# Minibinder design against a Nitrospinota glutaredoxin domain-containing protein

The target was a glutaredoxin domain-containing protein from a Nitrospinota bacterium.

Target sequence: MEVSVQASSRKDVVDEGNVDSLLDGVADVYSTKSRKVIHLNIKKENPAREDVLALLMGRSGTLRAPVIKHRNTLIVGFDEETYAKVLQ

Starting binder sequence: DDDKVTLWLKTRDGDNSYVWYKVSVSPSAFLEVYPEILKFRREFHGDDDFDDDDFANKIFLSYFAKQ

Modelled complex:
Amino acid sequence: MEVSVQASSRKDVVDEGNVDSLLDGVADVYSTKSRKVIHLNIKKENPAREDVLALLMGRSGTLRAPVIKHRNTLIVGFDEETYAKVLQ
Amino acid sequence: DDDKVTLWLKTRDGDNSYVWYKVSVSPSAFLEVYPEILKFRREFHGDDDFDDDDFANKIFLSYFAKQ
Repeated sequence: MEVSVQASSRKDVVDEGNVDSLLDGVADVYSTKSRKVIHLNIKKENPAREDVLALLMGRSGTLRAPVIKHRNTLIVGFDEETYAKVLQ
Repeated sequence: DDDKVTLWLKTRDGDNSYVWYKVSVSPSAFLEVYPEILKFRREFHGDDDFDDDDFANKIFLSYFAKQ
């Protein structure tokens, strides 16, 4: 089992100023809010950066949690059907 | 091989602040853990305003960040 070391994590906050590394290589984003899943295919839709960020960020302007990245897919928020679809 | 699931998680560190964690696990470990969230959520789903994201975040931290 691989577990990241818990450092003083104040600097690990993800916001619009440092989110690019998280989006590196991402082709699909699934974002769940209020039990509704939005799927964004970045390559086909060529969305504006602000539209991508709206799926990732919460009201505080920092990354929502949990966020899952697997290969080229990013899943924002908890949704069991999305997890099963992407990771199976 | 290098097939991993990366998670970004957070927890409250008292005093209205958050600690963020970046965790990397195997796909099989991830698939074993997230269903536990469903079992626990069903026991609490009768409560209004249950925050699925916050709960899932705590469960993932419990399984992956505790040693």

Every structure and every effect on binding described here was predicted by computation, not measured.

## The hydrophobic surface and the His70–Arg71 edge

Step 1 introduced K4Q, F30Q, Y63F and F64M into the starting design, and computed binding went down sharply. The variant could not be placed on the target with confidence. Of the replaced binder residues, only Phe30 had made substantial contact, resting against the target's Ile68, Tyr83 and Leu87. A polar glutamine probably suited that hydrophobic patch poorly, although the other substitutions may have contributed.

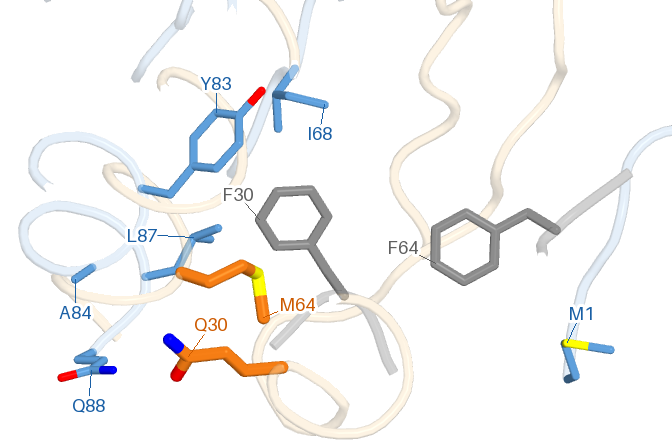
F30Q and F64M overlaid on the earlier pose near target Ile68, Tyr83 and Leu87, with old side chains gray, new ones orange and target residues blue. These views use one predicted model apiece and draw its polar contacts as dashes; the text follows the consensus of the predictions, so the two can differ.

Step 2 combined W20R, D53E and F64K, and was predicted to bind worse. The binder's Trp20 had covered target Asp12, Val13 and Leu63; arginine kept the Val13 contact and hydrogen-bonded to target Ser8, Thr62 and Leu63. Binder Glu53 preserved the salt bridge with target Arg64 but lost the aspartate's hydrogen bond to the target's Phe78 backbone, perhaps because it was too long. Binder Lys64 brought a charge beside the target's nonpolar Val5, another possible cost.

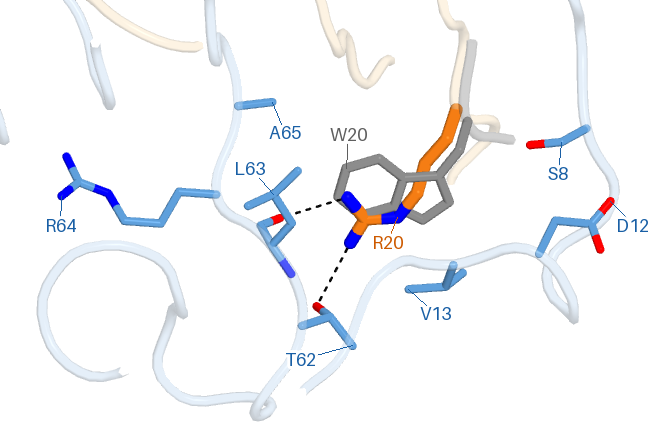
W20R beside target Ser8, Asp12, Val13, Thr62 and Leu63.

With D3T, L9R and Q67D in step 3, the modelled interface deteriorated severely, leaving no reliable pose. The binder's Asp3 had hydrogen-bonded to target His70 and paired with the charge of target Arg71, while binder Leu9 had lain against target Pro66. Losing the salt bridge or pushing arginine into a nonpolar contact could each explain the result. Binder Gln67 had been peripheral.

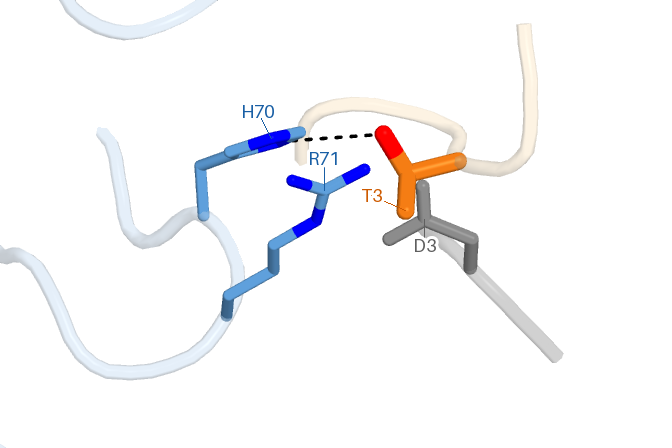
D3T with target His70 and Arg71.

## Around the target's N-terminal segment

Step 4 tested F64I alone, which was predicted to destabilize the complex. The binder's Phe64 had only grazed target Val3, and isoleucine settled against target Val5, so the local contacts did not explain the loss. Farther away, binder Asp53 lost its salt bridge with target Arg64, and binder Leu38 left target Phe78. The β-branched side chain may have altered how the binder's second helix sat.

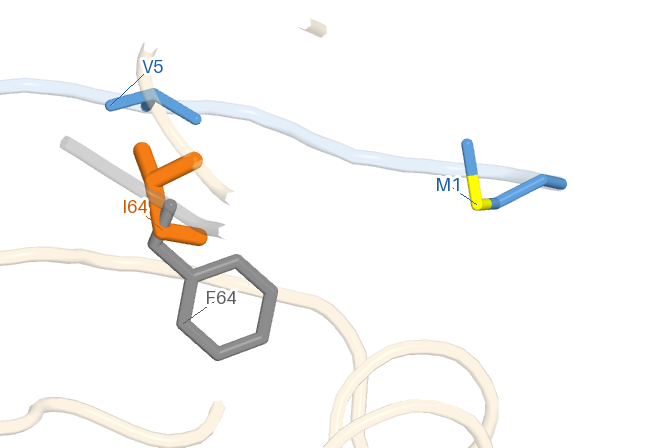
F64I near target Met1 and Val5.

S24N, in step 5, left computed binding about the same. The binder's Ser24 had skimmed the target's N-terminus, whereas Asn24 formed a backbone-to-backbone hydrogen bond with target Ser4. Such a bond does not directly use the side chain, and it brought no evident advantage. The starting design remained the current lead.

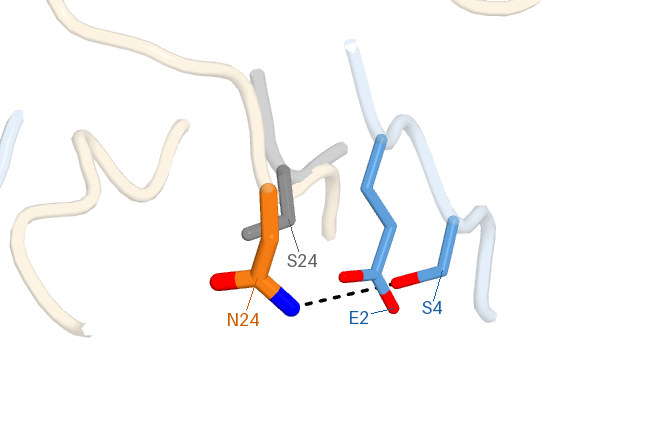
S24N alongside target Glu2 and Ser4.

Step 6 made K10R, W20I, D52L and N57S, and the variant was predicted to bind about as well as the current lead. Binder Ile20 gave up the tryptophan's broad packing and made a backbone hydrogen bond to target Ser8, while binder Arg10 sat more loosely at target Ala65. Binder Leu52 gained contact with the ring of target Phe78, and position 57 stayed marginal. Gains and losses may have cancelled.

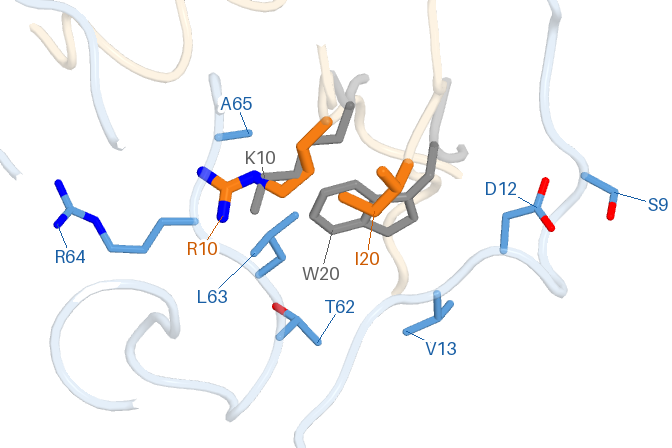
W20I and K10R among target Asp12, Val13, Leu63 and Ala65.

## The Pro66–Arg71 stretch and Phe78

In step 7, L7Q, W20V, F60I and F64V sent computed binding far down. The binder's Phe60 had pressed against target Pro66 and Tyr83, but isoleucine found no lasting contact. Binder Gln7 still met target Ile68, now setting a polar amide against a hydrocarbon side chain. The binder shifted, and its Asp53 lost the salt bridge to target Arg64. Stripping away so much aromatic surface plausibly mattered, though no single substitution could be blamed.

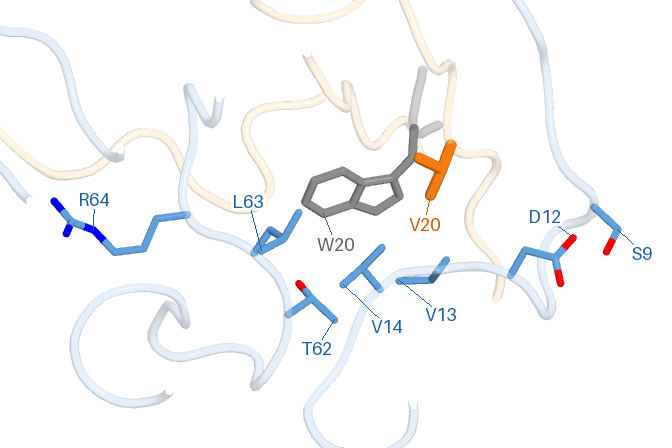
W20V near target Asp12, Val13, Val14 and Leu63.

The modelled interface held roughly steady under K4N, L9I, F30L and R41Q in step 8. Binder Leu30 retained target Ile68 and Leu87 while losing Tyr83, which suggested that a smaller hydrophobic residue could cover much of this patch. Binder Ile9 loosened from target Pro66, binder Gln41 reached target Phe78, and position 4 stayed at the fringe. None of these substitutions was kept.

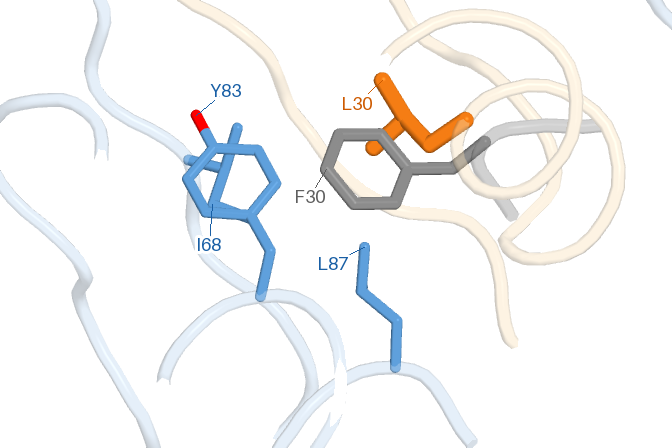
F30L facing target Ile68, Tyr83 and Leu87.

Step 9 brought L7A, D52N and Y63L, which together were predicted to destabilize the complex. Binder Ala7 scarcely reached target Ile68, where leucine had packed, while contacts at binder positions 52 and 63 changed little. A gap beside Ile68 was the simplest inference, although binder Leu38 and Asp53 also lost their contacts with target Phe78.

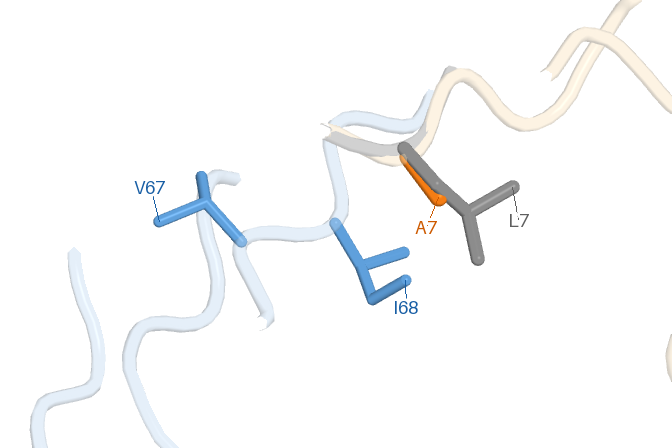
L7A beside target Val67 and Ile68.

After D3E, V19T, R41F and N57Q in step 10, computed binding went down. Binder Glu3 kept the salt bridge to target Arg71, and binder Thr19 remained peripheral. The binder's Phe41 and Gln57 gained packing against target Phe78 and Ala65, respectively, but its Leu38 lost Phe78 and its Tyr34 traded packing on target Glu80 for a hydrogen bond. The new ring may have displaced existing contacts, though the cause was unclear.

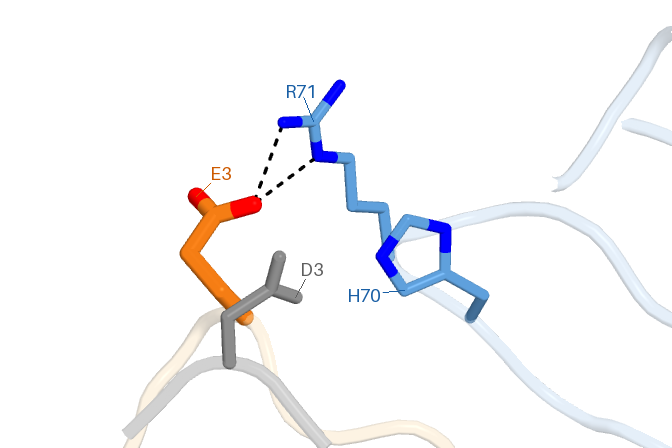
D3E next to target His70 and Arg71.

## The Gln6–Lys11 strand and the Leu87 rim

Step 11 made the single substitution K22E, which was predicted to stabilize the complex. Lys22, on the binder's second strand, had only brushed target Ser4. Glutamate formed a salt bridge with target Lys11 and paired its backbone with target Ser9, while binder Val19 gained contact with target Arg10. Reversing the charge probably helped this strand lie alongside the target's basic Arg10–Lys11 stretch. The variant became the current lead.

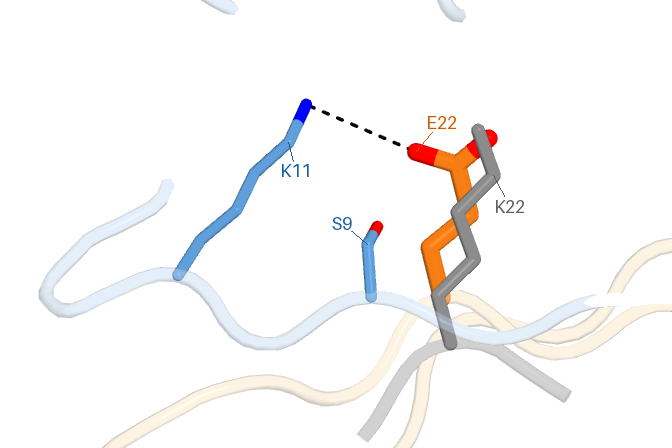
K22E with target Ser9 and Lys11.

Adding L31V in step 12 made no appreciable difference to computed binding. Both leucine and valine at this binder position made only glancing contact with target Leu87, so there was apparently little to lose by shortening the side chain. The substitution was not carried forward.

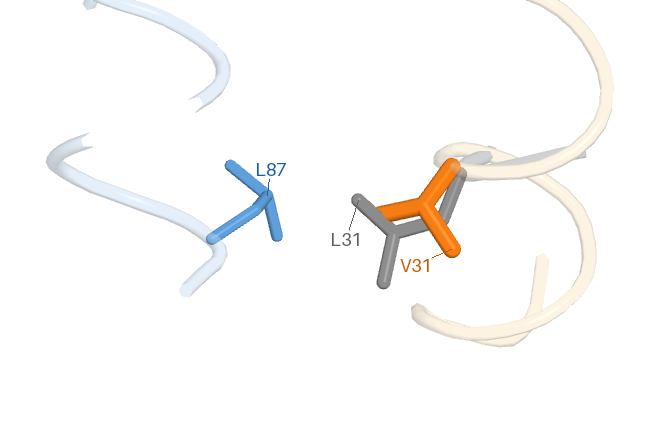
L31V near target Leu87.

Step 13 applied K4D, W20T and D52L, and the modelled interface improved. In the current lead, binder Trp20 had paired its backbone with target Lys11 and packed widely around it. Threonine kept the pairing and exchanged the packing for hydrogen bonds to the backbone of target Asp12 and Val14. Binder Leu52 offered target Phe78 a nonpolar partner in place of a carboxylate, and binder Asp4, though hardly in contact, lay near the target's positive Lys69.

Any of these could have helped. D52L had also appeared in the neutral step 6, so it did not guarantee a gain. All three substitutions joined K22E in the current lead.

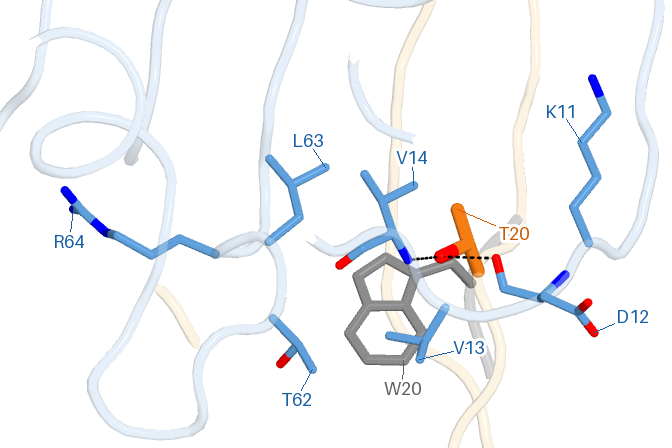
W20T among target Lys11, Asp12, Val13, Val14 and Leu63.

With T11R, S24T, P27R and P35R, the step 14 variant was predicted to bind better and became the current lead. Binder Thr24 kept serine's backbone pairing with target Gln6 and Ala7, and threonine's preference for strands may have supported that geometry. Binder Arg27 hydrogen-bonded to the backbone of target Leu87, whereas proline had only skimmed target His70. The binder's Arg11 and Arg35 made no persistent contact, but its Asp2 gained a salt bridge with target Arg71. The credit could not be divided among the substitutions.

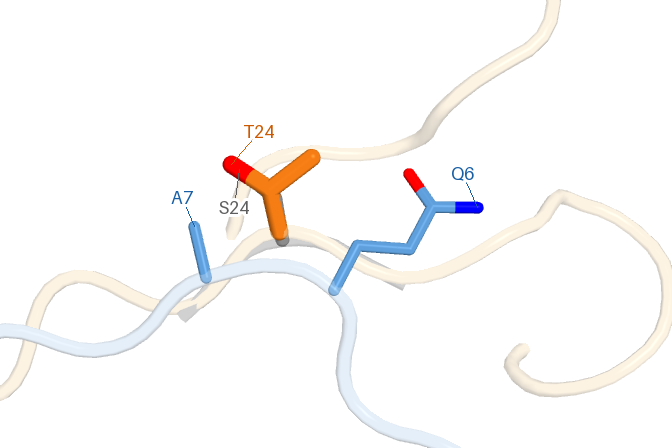
S24T alongside target Gln6 and Ala7.

## The Arg10 and Phe78 side chains

Step 15 tried D2P, Y21D and K58A, with computed binding essentially unchanged. Binder Asp21 replaced tyrosine's packing against target Arg10 with a salt bridge, while binder Pro2 gave up the salt bridge to target Arg71. Binder position 58 stayed clear of the target. One charge pair may simply have offset the other, and the current lead was retained.

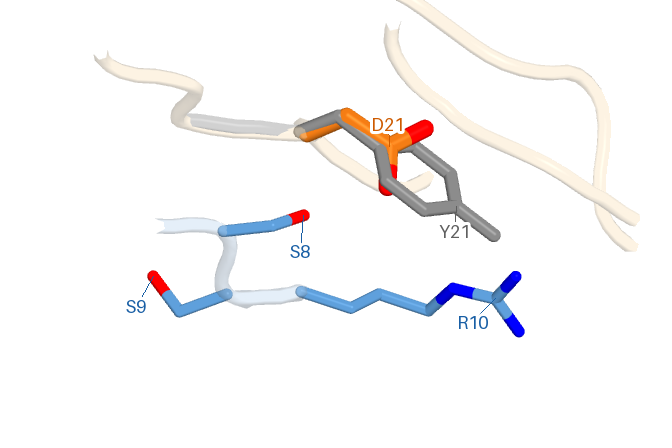
Y21D beside target Ser8, Ser9 and Arg10.

A56I, alone in step 16, was predicted neither to stabilize nor to destabilize the complex noticeably, and was not kept. The binder's Ala56 had touched target Phe78, and isoleucine reached target Pro66 as well. Binder Phe44 also came into contact with Phe78, but binder Ile37 lost it. The extra bulk seemed to redistribute packing around an already well-covered ring.

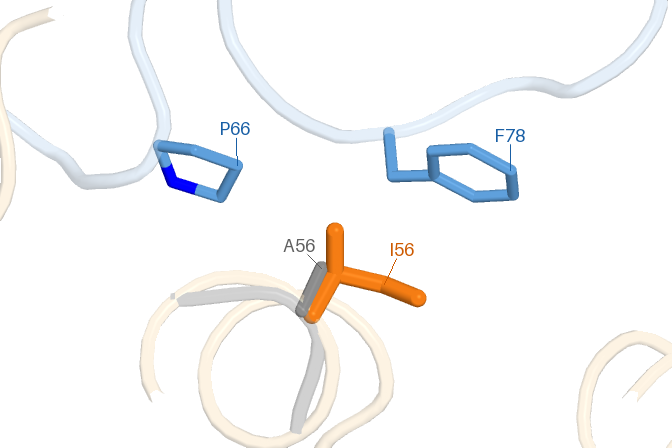
A56I with target Pro66 and Phe78.

In step 17, V19T, Y21D and S26T gave a variant predicted to bind much like the current lead. Binder Thr19 packed against target Arg10 as valine had, binder Asp21 again formed a salt bridge with it, and binder Thr26 gained contact with target Gln6. As in step 15, the binder's Arg11 came close to target Arg10, and repulsion between them may have offset any benefit.

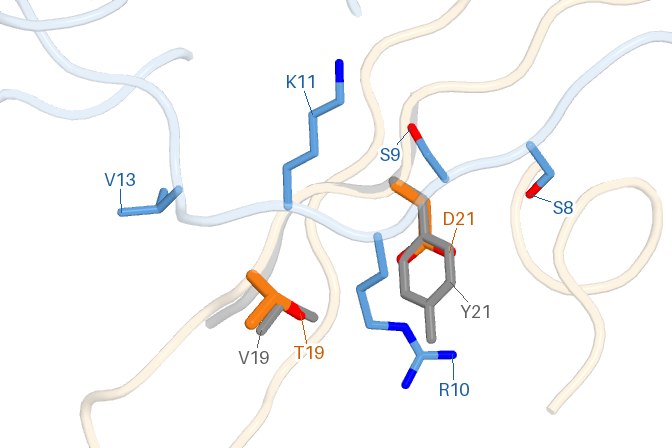
V19T and Y21D near target Ser9, Arg10, Lys11 and Val13.

## The whole interface

The best design overall came from step 14 and was predicted to bind far better than the start. It carried K4D, T11R, W20T, K22E, S24T, P27R, P35R and D52L, and its interface was modelled with confidence.

Final binder sequence: DDDDVTLWLKRRDGDNSYVTYEVTVSRSAFLEVYREILKFRREFHGDDDFDLDDFANKIFLSYFAKQ

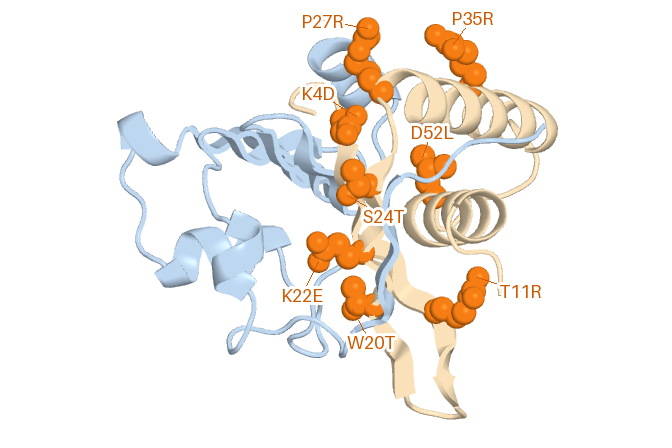
The final complex, with the target pale blue, the binder pale orange and side chains that differ from the start as orange spheres.

The predictions favored a binder that paired backbones with two target strands. Binder Thr6 and Trp8 paired with target Lys69 and Val67, while binder positions 20, 22 and 24 ran along target Gln6–Lys11. Glutamate at 22, facing target Lys11, was the only individually isolated gain. Threonine suited positions 20 and 24, and a large aromatic residue at 20 was dispensable.

They also favored hydrophobic cover for the target's Pro66, Ile68, Phe78, Tyr83 and Leu87. The binder supplied this mainly through Leu7, Leu9, Phe30, Tyr34, Ile37, Leu38, Leu52 and Phe60, with leucine tolerated at 30, while its Trp8 covered target Leu22 and Leu63. Around that core, acidic binder residues met basic target ones: Asp2 and Asp3 at Arg71, Asp13 at Arg10, and Asp53 at Arg64.

The predictions argued against replacing binder Phe64, as every variant that did so was computed to bind worse. With less certainty, because the substitutions came in groups, they disfavored polar or charged residues at binder positions 7, 9 and 30, and smaller side chains at 7 and 60. Extra bulk at binder position 56 or an added acid facing target Arg10 brought no predicted gain.